Fitting an antibody to a competence-damage inducible protein

Lysines, glutamates and aspartates lie beside tyrosines and aliphatic side chains on this mostly helical face of the competence-damage inducible protein from Acholeplasma hippikon. A binder has to cover the nonpolar patches while leaving each charge either paired or in water. Ours is an antibody Fv, numbered sequentially along each chain. All structures and binding outcomes here are computed, and none has been measured.

Target: MKHLLAKLIEKNEKIAFAESITGGALSSQFIKNKNASKALDVSYIVYSNEKKIEVLGVDEKLIEKYTVVSEEVAYDMAKKLQMLTKVDLAVSTTGYASGNYELVCFVGIMYKSEIKVYKIVLDRKKSRIKNINFLTKEISKLLNQTIA

Starting antibody: VH: DVQLQESGPSLVKPSQTLSLTCSVTGDSLTSERWSWIRKFPGNRLEYMGYVFSSGSADYNPSLKSRISITRDTSKNQYYLDLNSVTTEDTATYYCANDNLDYWGQGTLVTVSA VL: DIVLTQSPATLSVTPGNSVSLSCRASQSVRNFLHWYQQKSHESPRLLIKAASTLESGIPSRFSGSGSGTDFTLSINSVETEDFGMYFCQQSLRLIPTFGGGTKLEIK

Predicted complex (target, then binder):
């Protein structure tokens, strides 16, 4: 996160987060860096389907058709976040870190006009906490690559 | 920046399938949803549908029984197939990105016997 | 689904005067409302995104306002290159819809 923040400040660019599976872990890691307030616009923790719709404006038909843990929902979360905040870098997460589901996180990354969705497979042998910590590290790498 | 270019026939007979290609340069299809829109002679715009990079698609309900949008990521192209056309399908057809901020030049397709 | 009604259908204006174009949604689209210009023989051009955000490269005489169901595109001191069609578009739903358009023509 430190390198990402330095690049955003250098470019005078802003970042926003829409976190579901990560529960605020990404924004928490980001704000631990000095001068984070120069680049961070807003972070939403949209843990329920209803709040993804109400707060972000995610199209509820996407959740019905593809389920909340999907490329389509991660894409729409990032797109709607960017449209609401007008930031240069919009980041979304949705996924399952434990339970009877496929353990996966979909990460939407919108940089300016380009959106990419990444799938990060999680380890069923690891605790929920360890999987979330792994996610914060992997997403940090993706963000640094995007702004590089 | 993204550039889009429509190609295909300018004349199609009634009851046939209208098939168009959009070639995308300056970005990979894997980054977005990719759209087809048409403009009728009376200046009415109609969003036809999209294909997502995974191949999943969704369509305007008015066209759902006749439309298919597909893609080929190796060619960086996506396609429109509109079945059983009538003269009411005469329009200028555009490809565009998901945010509708990058459009192709448009191609006029006339449906006539 | 979400119907966008634009008014007036045609607007005749002398260059130098200011105009306002209306777009009304059948239900709230929040700020997910965008404005496009289309001149003869050209593709639509995005002018305003998210109700009020001016797209890069668009002249500052264009502005947008409104939220929910009532939206306005304003052109301050119309220039001759501004004549053409203007469309609103909602992006709240997965399948967006367009307004019927307003034709801006010389008086």
């Amino acid at each position: 996160m430190k390198h990402l923040l330095a690049k955003l400040i250098e470019k005078n660019e802003k970042i926003a987060f829409a976190e579901s599976i990560t529960g605020g872990a990404l924004s928490s890691q980001f704000i631990k860096n000095k001068n984070a307030s120069k680049a961070l616009d807003v972070s939403y923790i949209v843990y329920s389907n209803e709040k993804k719709i109400e707060v972000l404006g995610v199209d509820e038909k996407l959740i019905e058709k593809y389920t909340v843990v999907s490329e389509e929902v991660a894409y729409d979360m990032a797109k709607k976040l960017q449209m609401l905040t007008k930031v240069d870098l919009a980041v979304s997460t949705t996924g399952y870190a434990s339970g009877n589901y496929e353990l996966v996180c979909f990460v939407g990354i919108m940089y300016k006009s380009e959106i990419k969705v990444y799938k990060i497979v999680l380890d069923r042998k690891k605790s929920r906490i360890k999987n979330i910590n792994f996610l914060t590290k992997e997403i940090s790498k993706l963000l640094n690559q995007t702004i590089a | 920046d993204v550039q889009l270019q429509e190609s295909g026939p300018s004349l199609v007979k009634p009851s046939q399938t209208l098939s168009l290609t959009c070639s995308v340069t300056g970005d990979s299809l894997t980054s977005e949803r990719w759209s087809w829109i048409r403009k009728f002679p009376g200046n009415r715009l109609e969003y036809m549908g999209y294909v997502f990079s995974s191949g999943s698609a969704d369509y305007n309900p008015s066209l759902k029984s006749r439309i298919s949008i597909t893609r080929d990521t190796s060619k960086n192209q996506y396609y429109l197939d509109l079945n059983s056309v009538t003269t009411e399908d005469t329009a200028t057809y555009y490809c565009a990105n998901d945010n509708l901020d990058y459009w192709g030049q448009g191609t006029l397709v006339t449906v006539s016997a | 689904d979400i119907v966008l009604t634009q008014s007036p259908a045609t607007l005749s204006v002398t260059p130098g005067n200011s105009v306002s174009l209306s777009c009304r949604a059948s239900q709230s689209v929040r700020n997910f409302l965008h404005w496009y210009q289309q001149k003869s023989h050209e593709s639509p051009r995005l002018l305003i995104k998210a109700a009020s955000t001016l797209e890069s490269g668009i002249p500052s005489r264009f502005s947008g306002s409104g939220s929910g169901t009532d939206f306005t595109l304003s052109i301050n001191s119309v220039e001759t290159e501004d004549f053409g069609m203007y469309f609103c578009q909602q992006s709240l739903r997965l399948i967006p819809t367009f307004g019927g358009g307003t034709k801006l023509e010389i008086k």

Against the starting design, heavy-chain Y50F/D58N with light-chain L94F is predicted to make a far poorer binder. Originally, heavy-chain D58 forms a salt bridge with target K65, and heavy-chain Y50 only grazes the surface. Light-chain L94 rests on target D59 and L62, with a backbone hydrogen bond to D59. The variant cannot be placed reliably, and either the lost charge or the bulkier phenylalanine at 94 could be responsible.

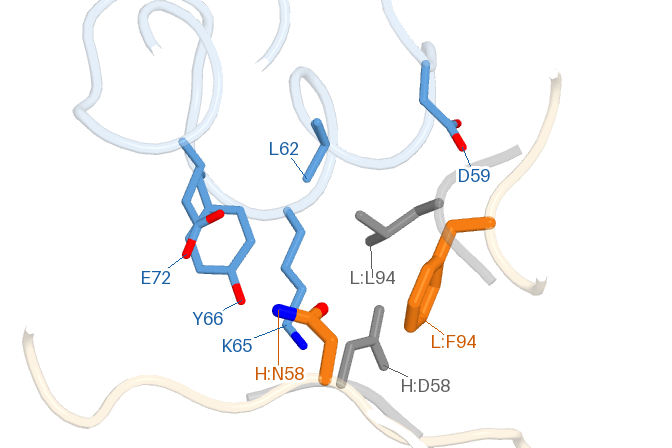
Light-chain L94F and heavy-chain D58N overlaid on the earlier pose near target D59, L62 and K65, with old side chains gray, new ones orange and target residues blue. Throughout, dashed lines are the polar contacts of just the one model drawn; the text follows the consensus of the predictions, so the two can differ.

Predicted affinity for the heavy-chain E32M/F52Y variant drops sharply. E32 scarcely reaches the target, whereas F52, in CDR-H2, lies against target E71, E72 and Y75. An added hydroxyl might be hard to accommodate there, but no dependable complex emerges to show this, and the methionine may contribute.

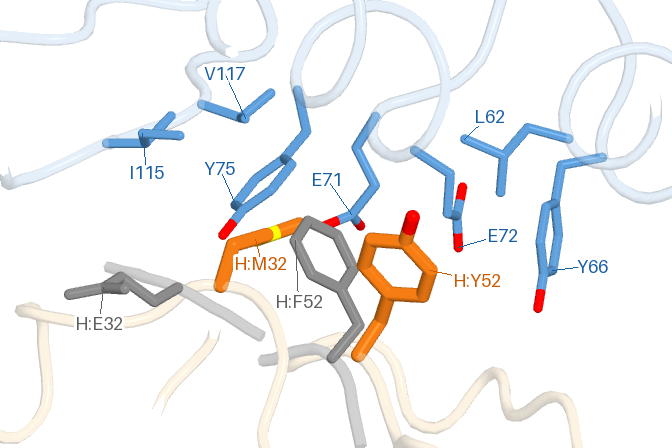
Heavy-chain F52Y and E32M with target E71, E72, Y75 and I115.

With heavy-chain Y50D and light-chain L92Y, the modelled grip loosens greatly. The first swap puts an acid where the tyrosine brushes target L62, Y66 and E72, inviting repulsion from the glutamate. The second enlarges a CDR-L3 residue that has a backbone hydrogen bond to target K80. The new binding geometry is too uncertain to separate their effects.

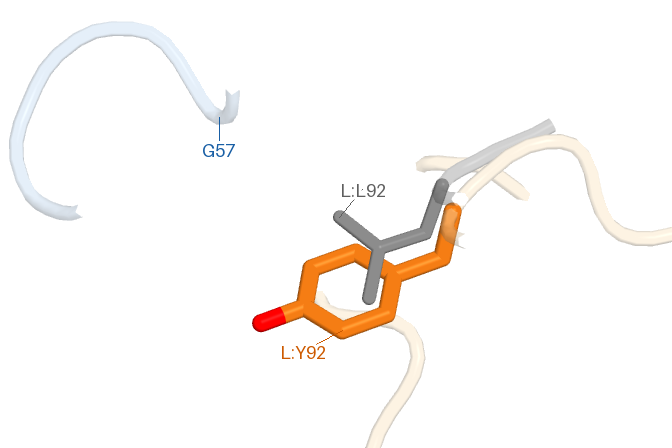
Light-chain L92Y overlaid on the earlier pose beside target G57.

For heavy-chain E32D/S56A/D98S, the prediction is much poorer binding. S56 normally leans on target Y66 and hydrogen bonds to E72. D98, in CDR-H3, sits against target Y75 and K79, hydrogen bonding to the tyrosine and pairing with the lysine's charge. Alanine has no hydroxyl and serine no charge, so either loss might explain why the variant finds no settled position.

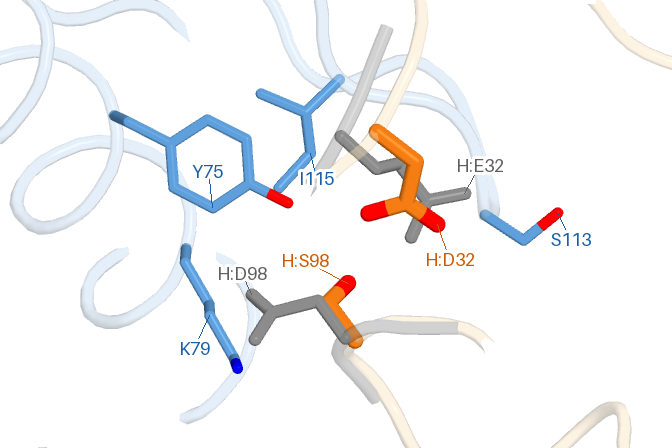
Heavy-chain D98S and E32D overlaid on the earlier pose near target Y75, K79, S113 and I115.

Modelled with the target, the variant carrying heavy-chain D98E and light-chain L92W appears far weaker. Glutamate keeps the charge but carries it a methylene farther out, which may spoil the fit to target Y75 and K79. Tryptophan also adds bulk near the backbone bond to target K80. Without a trustworthy structure, both explanations stay open.

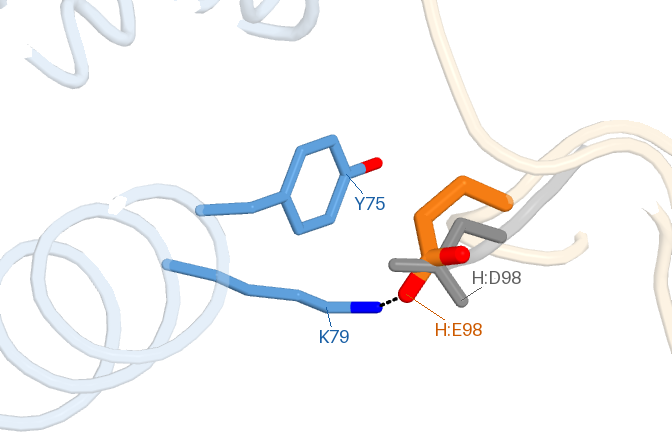
Heavy-chain D98E with target Y75 and K79.

Computed binding for heavy-chain D98L with light-chain L94Y trails far behind the starting design. Leucine is about the size of aspartate but cannot make its polar bonds to target Y75 and K79. Light-chain 94 again receives a ring where leucine fits against target D59 and L62. The model cannot say where the new side chains end up.

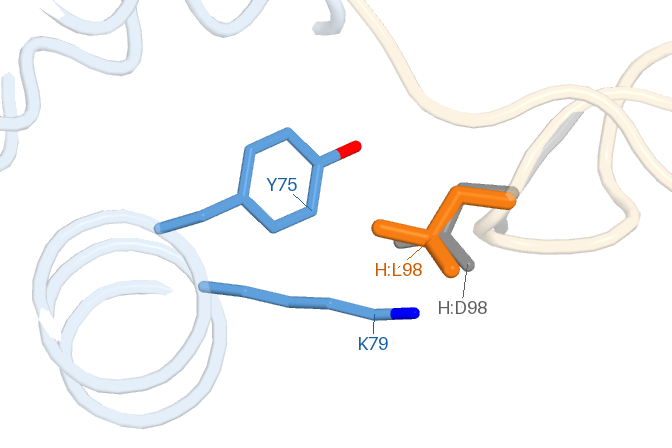
Heavy-chain D98L overlaid on the earlier pose beside target Y75 and K79.

Heavy-chain D98H with light-chain T53S is predicted to leave the antibody a much poorer binder, with no clear placement on the target. Serine could in principle keep the hydrogen bond from light-chain T53 to target K86. Histidine changes both shape and charge next to target Y75 and K79, making it the likelier cause.

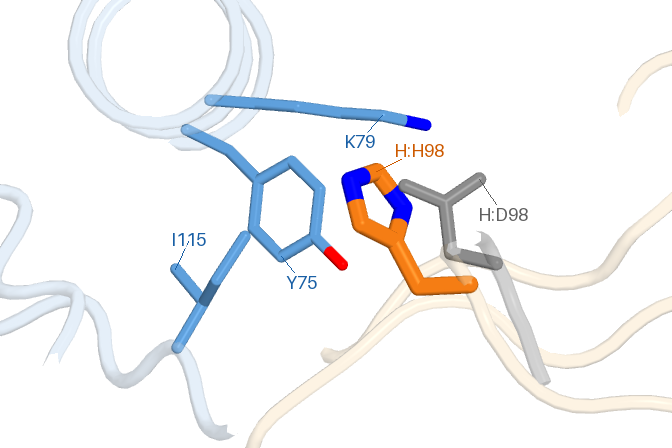
Heavy-chain D98H overlaid on the earlier pose near target Y75, K79 and I115.

Expected affinity for heavy-chain S56T with light-chain L94F falls steeply. Threonine retains the hydroxyl that serine offers target E72, but its methyl could crowd target Y66. No reliable arrangement is found, as with every variant bearing a ring at light-chain 94. That suggests limited room near target L62, although the ring is never tested alone.

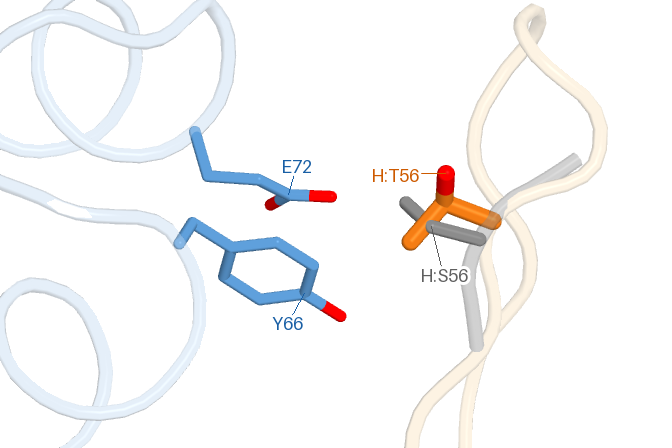
Heavy-chain S56T overlaid on the earlier pose beside target Y66 and E72.

The predicted grip of heavy-chain Y50H with light-chain R30Y/H34W loosens. In CDR-L1, R30 hydrogen bonds to the backbone of target E54 and V55, whereas tyrosine merely skims target I53 and E54. Heavy-chain H50 makes no lasting contact. There are gains: light-chain W34 presses on target M83, heavy-chain D58 engages target Y66, and heavy-chain N99 bonds to the backbone of target S113. They apparently fail to offset the losses, of which the arginine's bonds are the most conspicuous.

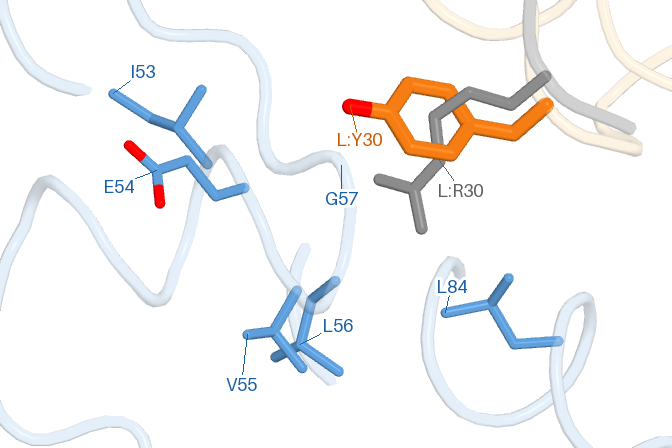
Light-chain R30Y with target I53, E54, V55 and L84.

For light-chain T53I/R93G, the prediction is essentially unchanged binding. Isoleucine trades the hydrogen bond to target K86 for packing against the same lysine, while position 93 has only a glancing contact with target D59 before and after. Elsewhere, heavy-chain S54 and D58 gain hydrogen bonds to target E72 and Y66 respectively, and light-chain H34 settles on target M83. The swaps are not kept, and the start remains the best design so far.

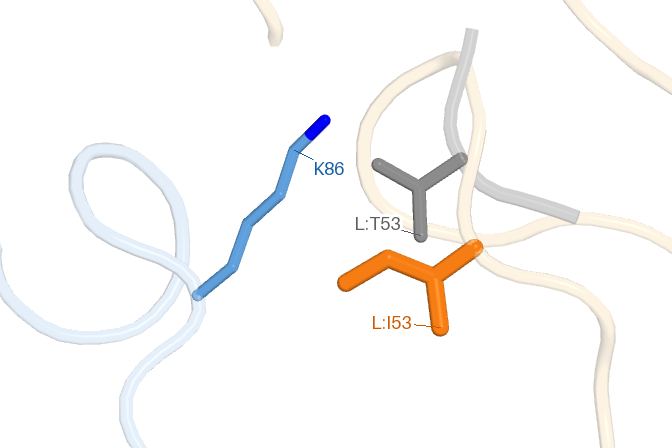
Light-chain T53I beside target K86.

The heavy-chain F52Y/S54E/D98Q variant looks a far weaker binder when modelled. S54 lies just within reach of target E71, so glutamate there could set acid against acid. The other swaps alter both F52 and D98, which flank target Y75. No convincing complex forms, and any of the swaps could be to blame.

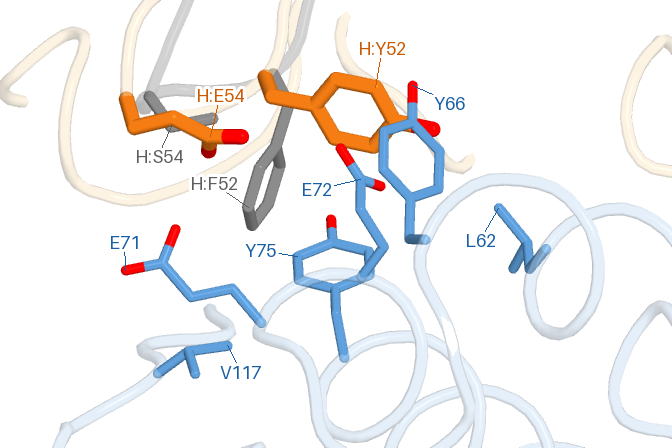
Heavy-chain F52Y and S54E overlaid on the earlier pose near target E71, E72 and Y75.

Predicted binding for heavy-chain D98S with light-chain R93G falls far short of the best design so far, and the antibody's position is unresolved. Because R93G is tolerated alongside light-chain T53I, this is the strongest evidence that heavy-chain D98 matters. Serine is probably too short to reproduce its contacts with target Y75 and K79.

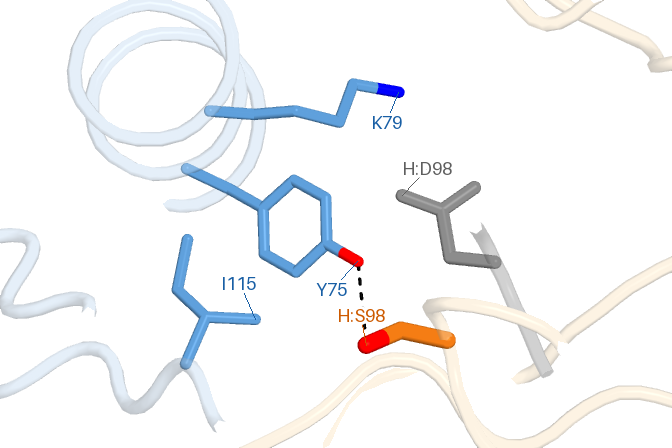
Heavy-chain D98S with target Y75, K79 and I115.

Against the best design so far, heavy-chain E32S/R33F/A57P is predicted to give a better binder. R33, in CDR-H1, forms salt bridges with target E72 and D76 and a backbone hydrogen bond with Y75, but also sits near the positive charge of target K79. Phenylalanine keeps only the arginine's packing on Y75. Proline shifts the backbone hydrogen bond at heavy-chain 57 from target K65 to Y66 and may stiffen the loop, while heavy-chain S32 just brushes target I115.

Light-chain H34 and A50 also close onto target M83, and heavy-chain N99 bonds to the backbone of target S113. Heavy-chain D98 loses its salt bridge to target K79, suggesting that its value lies more with Y75. Replacing a partly buried charge with a ring may be what helps, but the credit cannot be divided. All three swaps are carried forward.

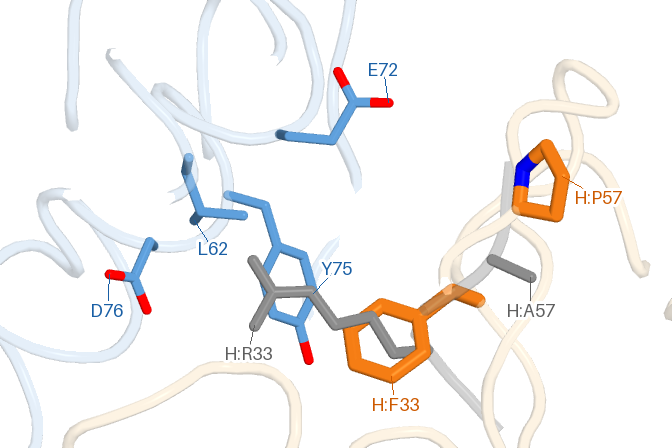
Heavy-chain R33F and A57P with target L62, E72, Y75 and D76.

With heavy-chain L29S/N99L added to that design, predicted affinity goes up. Leucine at 99 gives up the bond to the target S113 backbone and instead lies against target K79, S113 and I115, where the lysine's hydrocarbon stem and the isoleucine plausibly suit a nonpolar partner. Heavy-chain S29 lightly touches target K116, whereas L29 has no consistent contact. The contacts point to N99L, though it is not isolated, and both swaps are kept.

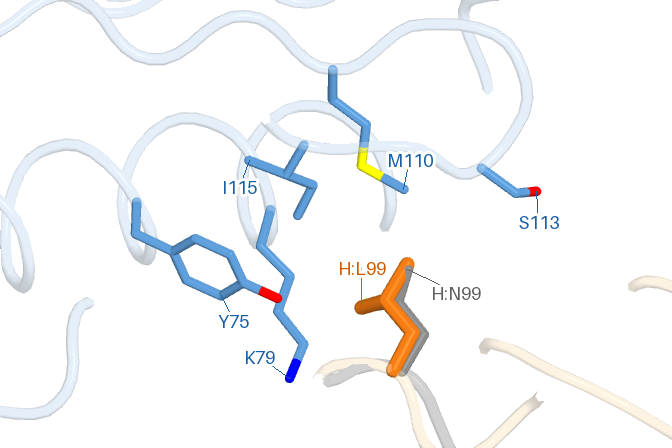
Heavy-chain N99L with target K79, M110, S113 and I115.

The best design overall carries heavy-chain L29S/E32S/R33F/A57P/N99L and the original light chain. Its interface is modelled with confidence, and it is predicted to bind far better than the start.

Final antibody: VH: DVQLQESGPSLVKPSQTLSLTCSVTGDSSTSSFWSWIRKFPGNRLEYMGYVFSSGSPDYNPSLKSRISITRDTSKNQYYLDLNSVTTEDTATYYCANDLLDYWGQGTLVTVSA VL: DIVLTQSPATLSVTPGNSVSLSCRASQSVRNFLHWYQQKSHESPRLLIKAASTLESGIPSRFSGSGSGTDFTLSINSVETEDFGMYFCQQSLRLIPTFGGGTKLEIK

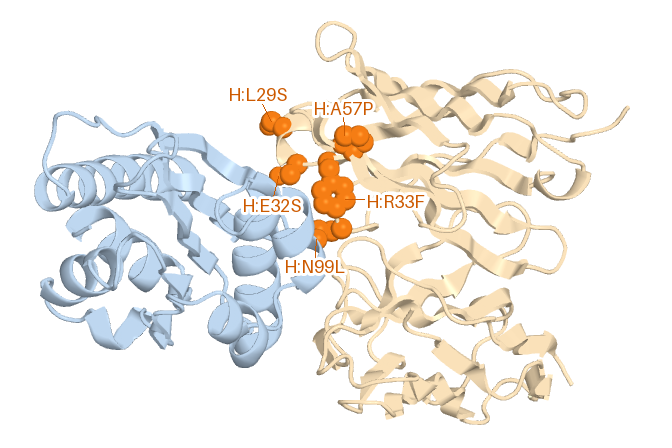
The final complex, with the target pale blue, the antibody pale orange and the side chains that differ from the start as orange spheres.

The predictions favor a binder built around target Y75, with phenylalanines at heavy-chain 33 and 52, a small serine at 32 and a hydrogen-bonding aspartate at 98. Beside these, leucine at heavy-chain 99 covers target K79 and I115. In CDR-H2, serines at 54 and 56 bond to target E71 and E72, Y50 and the P57 backbone bond to target Y66, and D58 pairs with target K65. On the light chain, they favor arginine at 30 for the backbone of target E54 and V55, phenylalanine at 32 over target K80, M83 and L84, and leucines at 92 and 94. Light-chain 53 and 93 seem more forgiving.

The predictions argue most consistently against replacing heavy-chain D98, even with glutamate. Variants with rings at light-chain 30, 92 or 94, tyrosine at heavy-chain 52, or swaps at heavy-chain 50 or 56 also fare worse, though always in the company of other changes. Overall, the models favor close nonpolar packing edged by well-placed hydrogen bonds, even at the cost of some salt bridges.